Changing a minibinder against DNA repair protein RecO

The target was DNA repair protein RecO from the Microgenomates group.

Target sequence: MTSYTDQGVVIKRSNFGEADRIITLFTQNHGKVTVIARGVRKPTSKRAGSIELFNLIKASFIKGRGELDTLGEVQSLETFSTWRKHLGRVNIAYQLVEIIDKITPDHQPHPKVFAMLLKFLSEIGNLKIDWELEIGNWKLQILQDLGYWPEDKIFVKDIDQFIENLINRPLHSPKLLHKIRH

Starting binder sequence: GKKLIVSEKEKKRLKELTKEIKKESKKNKENGEPSSDEKVKAMGEQYVLLKKIAEQNGLEDLFDAYFAMDDGPGEDAADDLLEAMRKELEKR

Computed backbone of the complex, before any changes:
Amino acid sequence: MTSYTDQGVVIKRSNFGEADRIITLFTQNHGKVTVIARGVRKPTSKRAGSIELFNLIKASFIKGRGELDTLGEVQSLETFSTWRKHLGRVNIAYQLVEIIDKITPDHQPHPKVFAMLLKFLSEIGNLKIDWELEIGNWKLQILQDLGYWPEDKIFVKDIDQFIENLINRPLHSPKLLHKIRH
Amino acid sequence: GKKLIVSEKEKKRLKELTKEIKKESKKNKENGEPSSDEKVKAMGEQYVLLKKIAEQNGLEDLFDAYFAMDDGPGEDAADDLLEAMRKELEKR
């Protein structure tokens, strides 16, 4: 049985049967990976709180005979607790992980983008209320490290539209904040 | 509208996986056991195959929304999602 360990940020979760979840992690050294977290939906689960969205975790990944690996032991390294009760700030985290999920291929390592995601998640609680320009700059930095946006472009007001055109898919998280406000 | 691109081999495999998942789910309930290795393997293969079909048809967002529902996909996830994809393409 083959396994490996890595750090990763939980960027997507789905329920999977009665007791399980599928989670997508953006990892430091193994890129974006999707794994089955067995038993985590049970009330007695010791791991359920560790695999919450946006958590940074250290985990083992067990390669089985199936199409998806399974999640082994998990240690929560950071929960980013300073902003989770603020709906608008939580939406910023959703926007960042949505972009990463939609633009990055599976299993392709991007350690600089990983480090930026951690930095940005840690700073959400410190953002001033008029944060639109700053989070636009965060999105631009992610794109630049991925090679999609020329560094000499400094104008960020249409960044979400640029990303949608680049990936030929809508971004739902920015629009969700609009719906919540109404 | 557009037609869903899915091979007969893919349709057949999804039907086999649905039967396996239902079989294992019934055994799990009778024994009070967590999801068996066989159920987890079948569900994982179903997820990967449905994702591939969605990507081939430009329907990744529909796939993501379906799997993000609070109740999660049921045992008929393959049939339900394929039908949802067909309806979406008919609109286009």

All structures and binding outcomes here were predicted by computation, and none was tested by experiment.

Trial 1. D37Y+M43K+G44V+E60D was predicted to bind far worse than the starting binder, which remained the parent sequence. The variant could not be placed reliably on the target. In the parent's second helix, Asp37 formed a salt bridge with target Arg38, Met43 lay against target Phe16, and Gly44 grazed target Phe16, Ile36, Glu67 and Leu68. Binder Glu60, in the third helix, only brushed target Arg169. Losing the salt bridge, putting a charge beside a hydrophobic surface or crowding the glycine site could each have contributed.

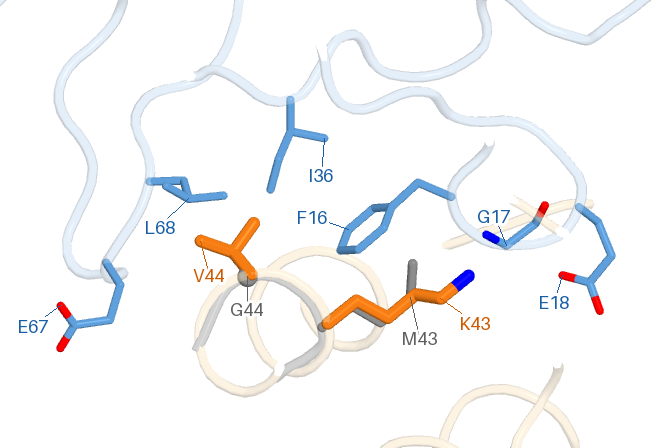
G44V and M43K, with the variant laid onto the parent's pose near target Phe16, Ile36, Glu67 and Leu68; old side chains are gray, new ones orange and target residues blue. Throughout, dashed lines are the polar contacts of just the one model drawn; a bond that most other predictions lack is treated as absent in the text.

Trial 2. P73A left predicted affinity about the same and was not kept. In the loop before the binder's fourth helix, Pro73 had made only slight contact with target Asn15, whereas Ala73 formed a main-chain hydrogen bond with target Gly17. Alanine has the backbone NH that proline lacks, but the new bond brought no evident benefit on its own.

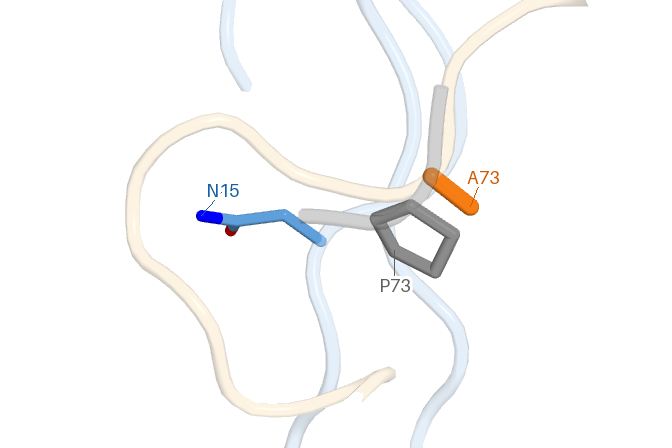
P73A beside target Asn15.

Trial 3. With F67W, predicted binding was essentially unchanged, so the parent sequence stood. Phe67, in the binder's third helix, had a backbone hydrogen bond to target Ser14. Trp67 preserved it and also leaned against that serine. The larger ring seemed to fit, though it may have gained little from covering a small polar residue.

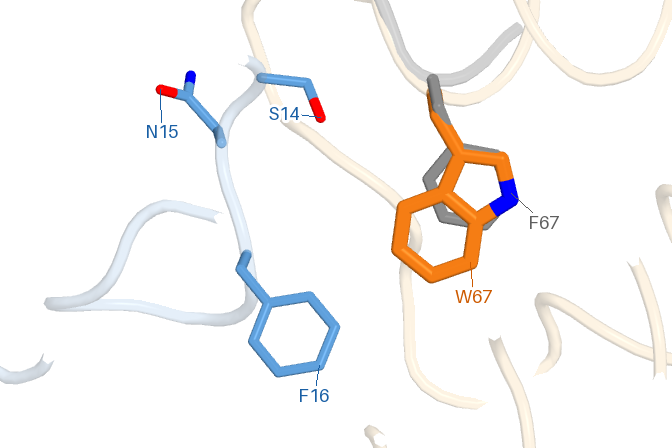
F67W near target Ser14, Asn15 and Phe16.

Trial 4. K41A+P73A increased predicted affinity and became the parent sequence. Lys41, in the binder's second helix, had rested against target Gly66, while Ala41 only skimmed Arg65 and Gly66. Binder Ala73 now made main-chain hydrogen bonds with target Asn15 and Gly17 and touched Phe16. Elsewhere, binder Met43 reached target Asp20, binder Phe67 settled against target Ser14, and binder Asp61 hydrogen-bonded to target His172. Since P73A alone had been neutral, the gain appeared to need K41A, by itself or in combination. Removing a positive charge near target Arg65 may have helped.

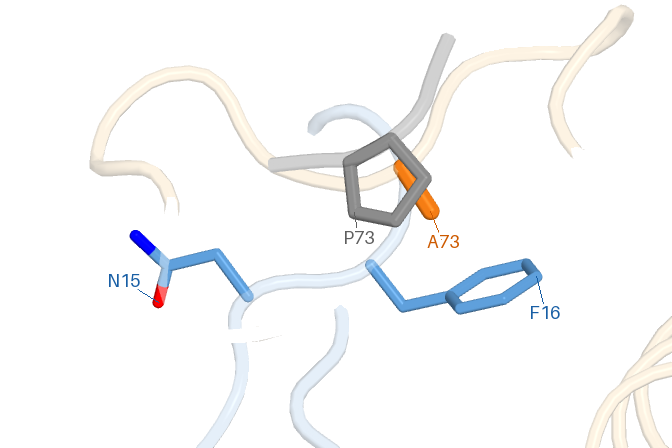
P73A alongside target Asn15 and Phe16.

Trial 5. I21L was predicted to improve binding and was carried forward. Ile21, in the binder's first helix, had no consistent contact with the target, but Leu21 reached target Phe16. Leucine branches farther from the backbone than isoleucine, which probably let it meet the aromatic ring. The gain came despite the loss of the hydrogen bond between binder Asp61 and target His172, suggesting that bond was dispensable.

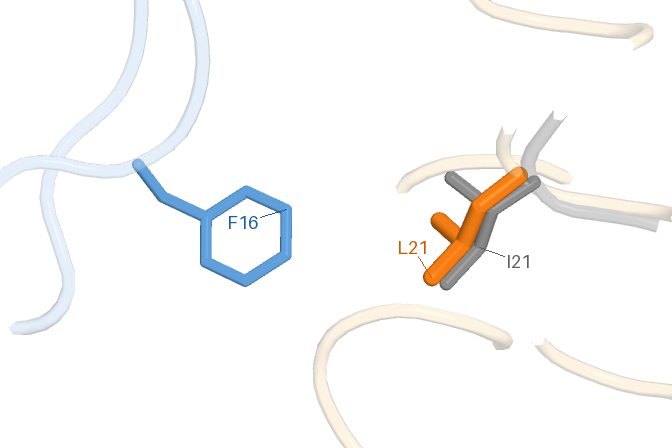
I21L next to target Phe16.

Trial 6. V40L made no appreciable difference to predicted affinity, and the parent sequence was retained. Both valine and leucine at this position in the binder's second helix sat against target Ile36 and Arg38. The site evidently had room for a slightly longer aliphatic side chain, which found no new partner.

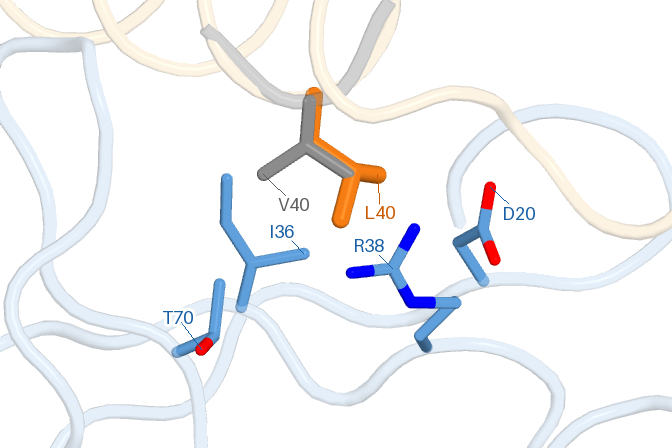
V40L among target Asp20, Ile36, Arg38 and Thr70.

Trial 7. V40Y+E60W was predicted to impair binding and was dropped. Binder Tyr40 kept valine's contacts with target Ile36 and Arg38, and added packing and a hydrogen bond with Asp20. Meanwhile Ser35, in the binder loop before the second helix, lost its hydrogen bond to target Asp20 and its backbone hydrogen bond to Arg38. Binder Trp60 lay against target Arg169, as Glu60 had, but without the complementary charge. Tyrosine may have displaced the serine from a site that tolerated leucine, although the two changes were not separated.

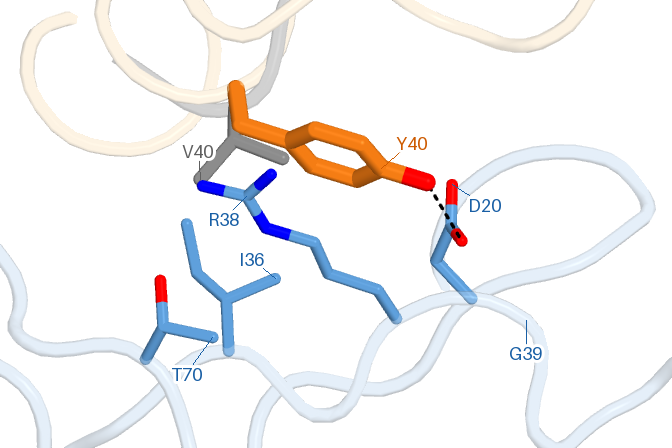
V40Y with target Asp20, Ile36, Arg38 and Thr70.

Trial 8. Predicted affinity decreased sharply with D37Q+G74V, which was not kept. Neutral Gln37 gave up the binder's salt bridge with target Arg38 and merely grazed Arg38 and Arg65. Binder Gly74 had been in faint contact with target Phe16 and Gly17, and Val74 brushed only Gly17. Binder Met43 came away from target Ile36 and binder Phe67 from target Ser14, while binder Pro34 gained contact with target Ala19 and Lys42. The lost charge pair was a plausible cause, but valine could also have strained a loop that relied on glycine's flexibility.

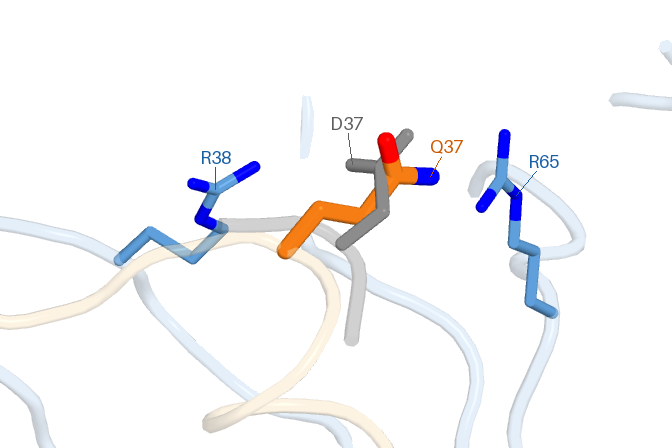
D37Q near target Arg38 and Arg65.

Trial 9. V40L+Q46M+M69Q+A84L was predicted to bind better and became the new parent sequence. Binder Leu40 held the same contacts as valine. In the same helix, Met46 pressed against target Phe16, which Gln46 had hardly reached. Binder loop residue Gln69 made a backbone hydrogen bond to target Asn15, where Met69 had no stable contact. Position 84, in the fourth helix, had no lasting target contact before or after. Binder Tyr47 shifted from target Thr34 to Ser14, gaining a hydrogen bond, while binder Met43 left target Ile36. Binder Lys51 lost its salt bridge with target Asp106 and approached the like-charged Lys12. V40L had been neutral alone, so hydrophobic cover on Phe16 and the bond to Asn15 were reasonable explanations, though neither was isolated.

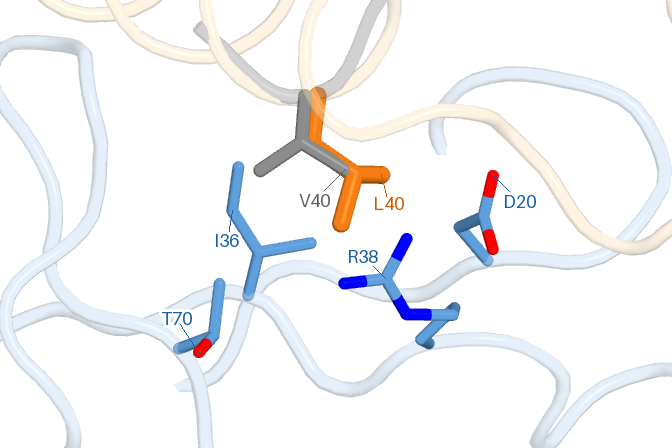
V40L shown with target Asp20, Ile36, Arg38 and Thr70.

Trial 10. D71E was predicted to bind about as well as the parent sequence and was not adopted. Aspartate and glutamate at this binder loop position both made a backbone hydrogen bond to target Arg41. With the charge and the bond preserved, the extra length apparently mattered little.

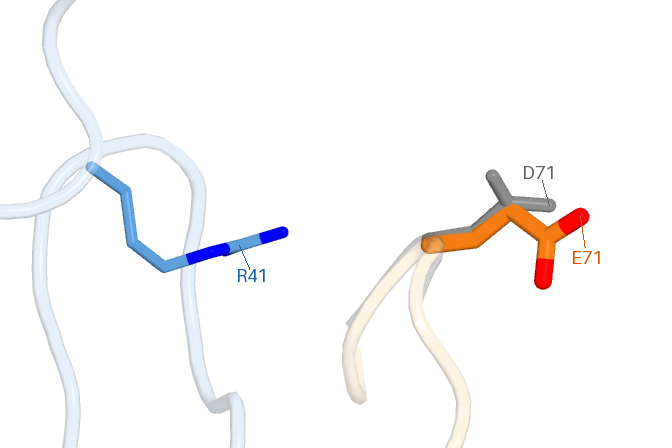
D71E beside target Arg41.

Trial 11. L21Y increased predicted affinity, and the variant took over as the parent sequence. Like leucine, binder Tyr21 lay against target Phe16, but it offered a broad aromatic face to the ring. In the binder's second helix, Leu40 gained contact with target Asp20, and Met43 with target Ile22 and Ile36. The tyrosine may therefore have both covered Phe16 more effectively and helped seat the neighboring helix.

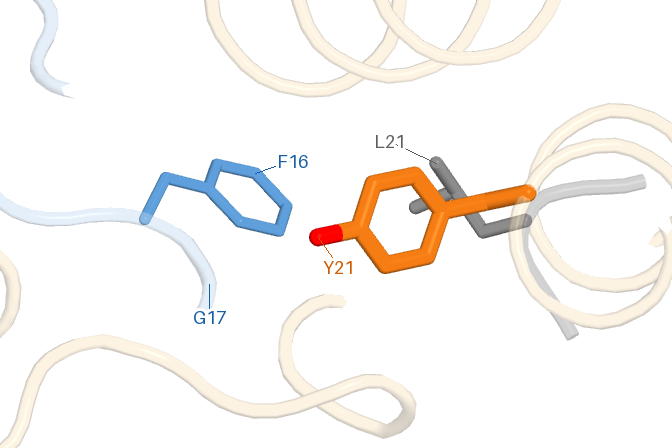
L21Y near target Phe16 and Gly17.

Trial 12. S35Y+A41P was predicted to impair binding severely and was discarded. No trustworthy bound arrangement emerged, so the new contacts could not be read. In the parent sequence, Ser35 hydrogen-bonded to target Asp20 and, through a backbone bond, to Arg38, while Ala41 lay at the edge of target Arg65 and Gly66. Tyrosine might have crowded the serine's site, and proline might have distorted the binder's second helix.

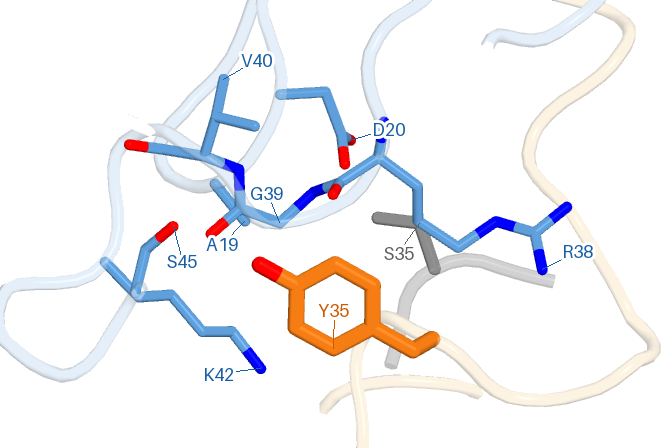
S35Y, with the variant laid onto the parent's pose near target Ala19, Asp20, Arg38 and Lys42.

Trial 13. Y21M decreased predicted affinity, so tyrosine stayed. Binder Met21 still touched target Phe16, and binder Tyr47 gained contact with it too. However, binder Met43 lost the contacts with target Ile22 and Ile36 that had appeared with Tyr21. Reaching Phe16 thus seemed to be only part of this position's role, with the rigid ring supporting nearby packing better than a flexible chain.

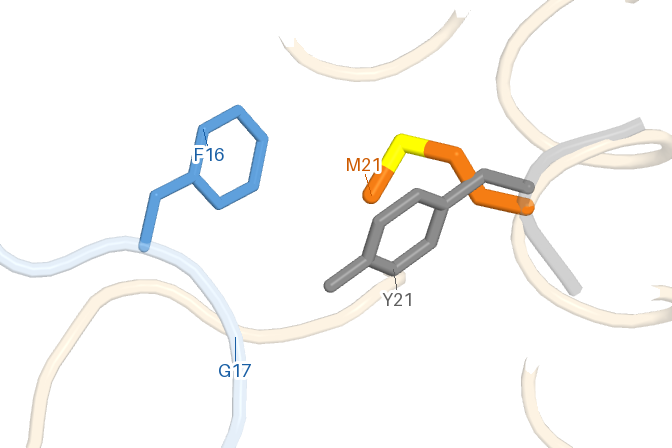
Y21M next to target Phe16 and Gly17.

Trial 14. A77L was predicted to bind worse, leaving the parent sequence in place. Both alanine and leucine at this position in the binder's fourth helix contacted target Phe16. With leucine, binder Met46 lost its hold on Phe16, binder Leu40 left target Asp20, and the salt bridge between binder Lys29 and target Glu18 disappeared. A backbone hydrogen bond gained between binder Asp70 and target Asn15 did not compensate. The space around Phe16 was probably too full for more bulk from this side.

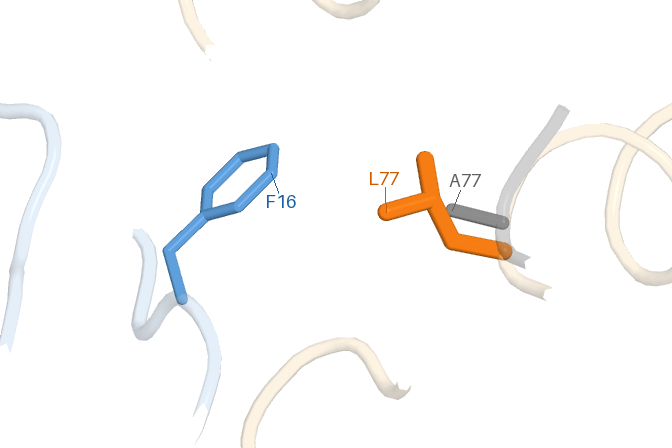
A77L beside target Phe16.

Trial 15. For S35Q, predicted affinity decreased, and the change was not kept. Binder Gln35 retained serine's hydrogen bonds to target Asp20 and Arg38 and added packing against both, while binder Leu40 lost contact with Asp20. These contacts did not clearly explain the decline, though the longer side chain may have nudged the second helix away.

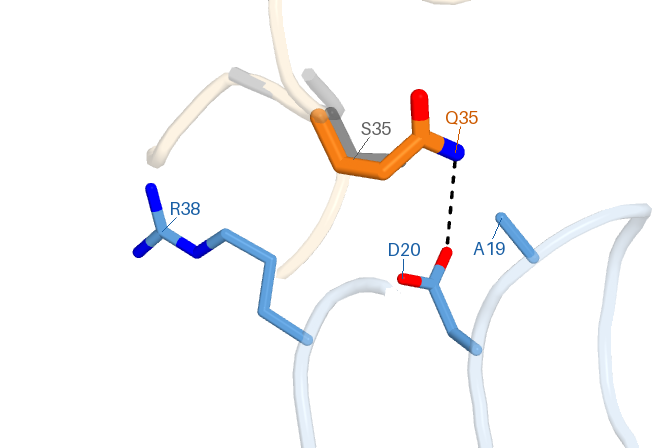
S35Q among target Ala19, Asp20 and Arg38.

Trial 16. S35Y+V48H was predicted to bind much worse and was set aside. Binder Tyr35 hydrogen-bonded to target Asp20 and lay against Asp20 and Arg38, but lacked serine's backbone bond to Arg38. Binder Asp37 also lost its salt bridge to that arginine, and binder Leu40 left target Asp20. In the second helix, the more polar His48 kept valine's contact with target Glu67 but not with hydrophobic Leu68. Either change could have been costly, although every larger residue tried at position 35 had accompanied weaker predicted binding.

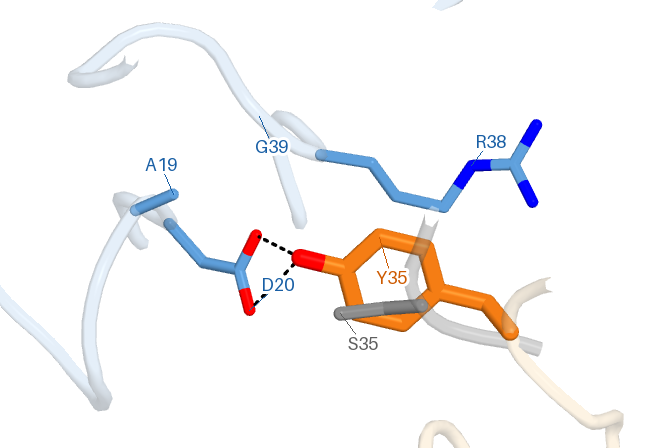
S35Y near target Ala19, Asp20 and Arg38.

The best design was the one from trial 11, carrying I21Y+V40L+K41A+Q46M+M69Q+P73A+A84L relative to the start. It was predicted to bind far better than the starting binder, with a confidently modelled interface.

Final binder sequence: GKKLIVSEKEKKRLKELTKEYKKESKKNKENGEPSSDEKLAAMGEMYVLLKKIAEQNGLEDLFDAYFAQDDGAGEDAADDLLELMRKELEKR

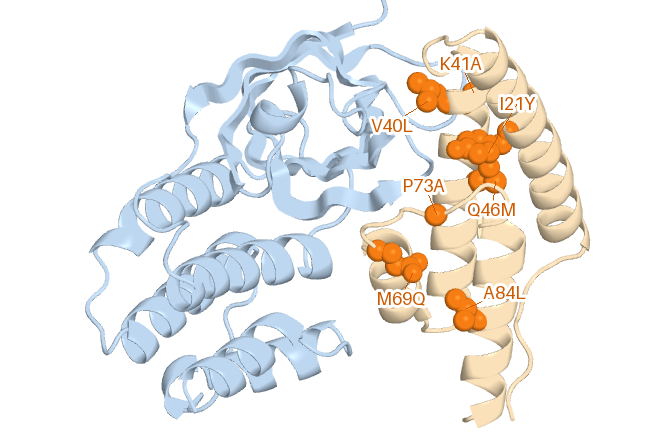
The whole final complex, with the target pale blue, the binder pale orange and side chains that differ from the start as orange spheres.

The predictions favored a binder that enclosed target Phe16 with fitted hydrophobic side chains: Tyr21, Met43, Met46, Phe67, Ala73 and Ala77. An aromatic ring did best among the residues tried at position 21, while position 77 preferred alanine to leucine. Binder Leu40, Met43, Tyr47 and Val48 extended this surface over target Ile36, Ile22 and Leu68, with either valine or leucine acceptable at position 40.

Around that core, the favored design placed small, polar Ser35 at target Asp20 and acidic Asp37 at target Arg38. Binder Asp61 paired with target Lys102 and Arg169, binder Asp64 with target Lys12 and Arg169, and binder Lys29 with target Glu18, though these three positions were never varied. The binder loop from Gln69 to Ala73 made backbone hydrogen bonds with target Asn15, Gly17 and Arg41, and alanine at 73 helped only in the company of alanine at 41.

The predictions argued against enlarging binder positions 35 and 77 or replacing Tyr21 with methionine. With less certainty, because these changes came in combinations, they also disfavored removing the charge at 37, tyrosine at 40, proline at 41, lysine at 43, histidine at 48, and valine in place of Gly44 or Gly74.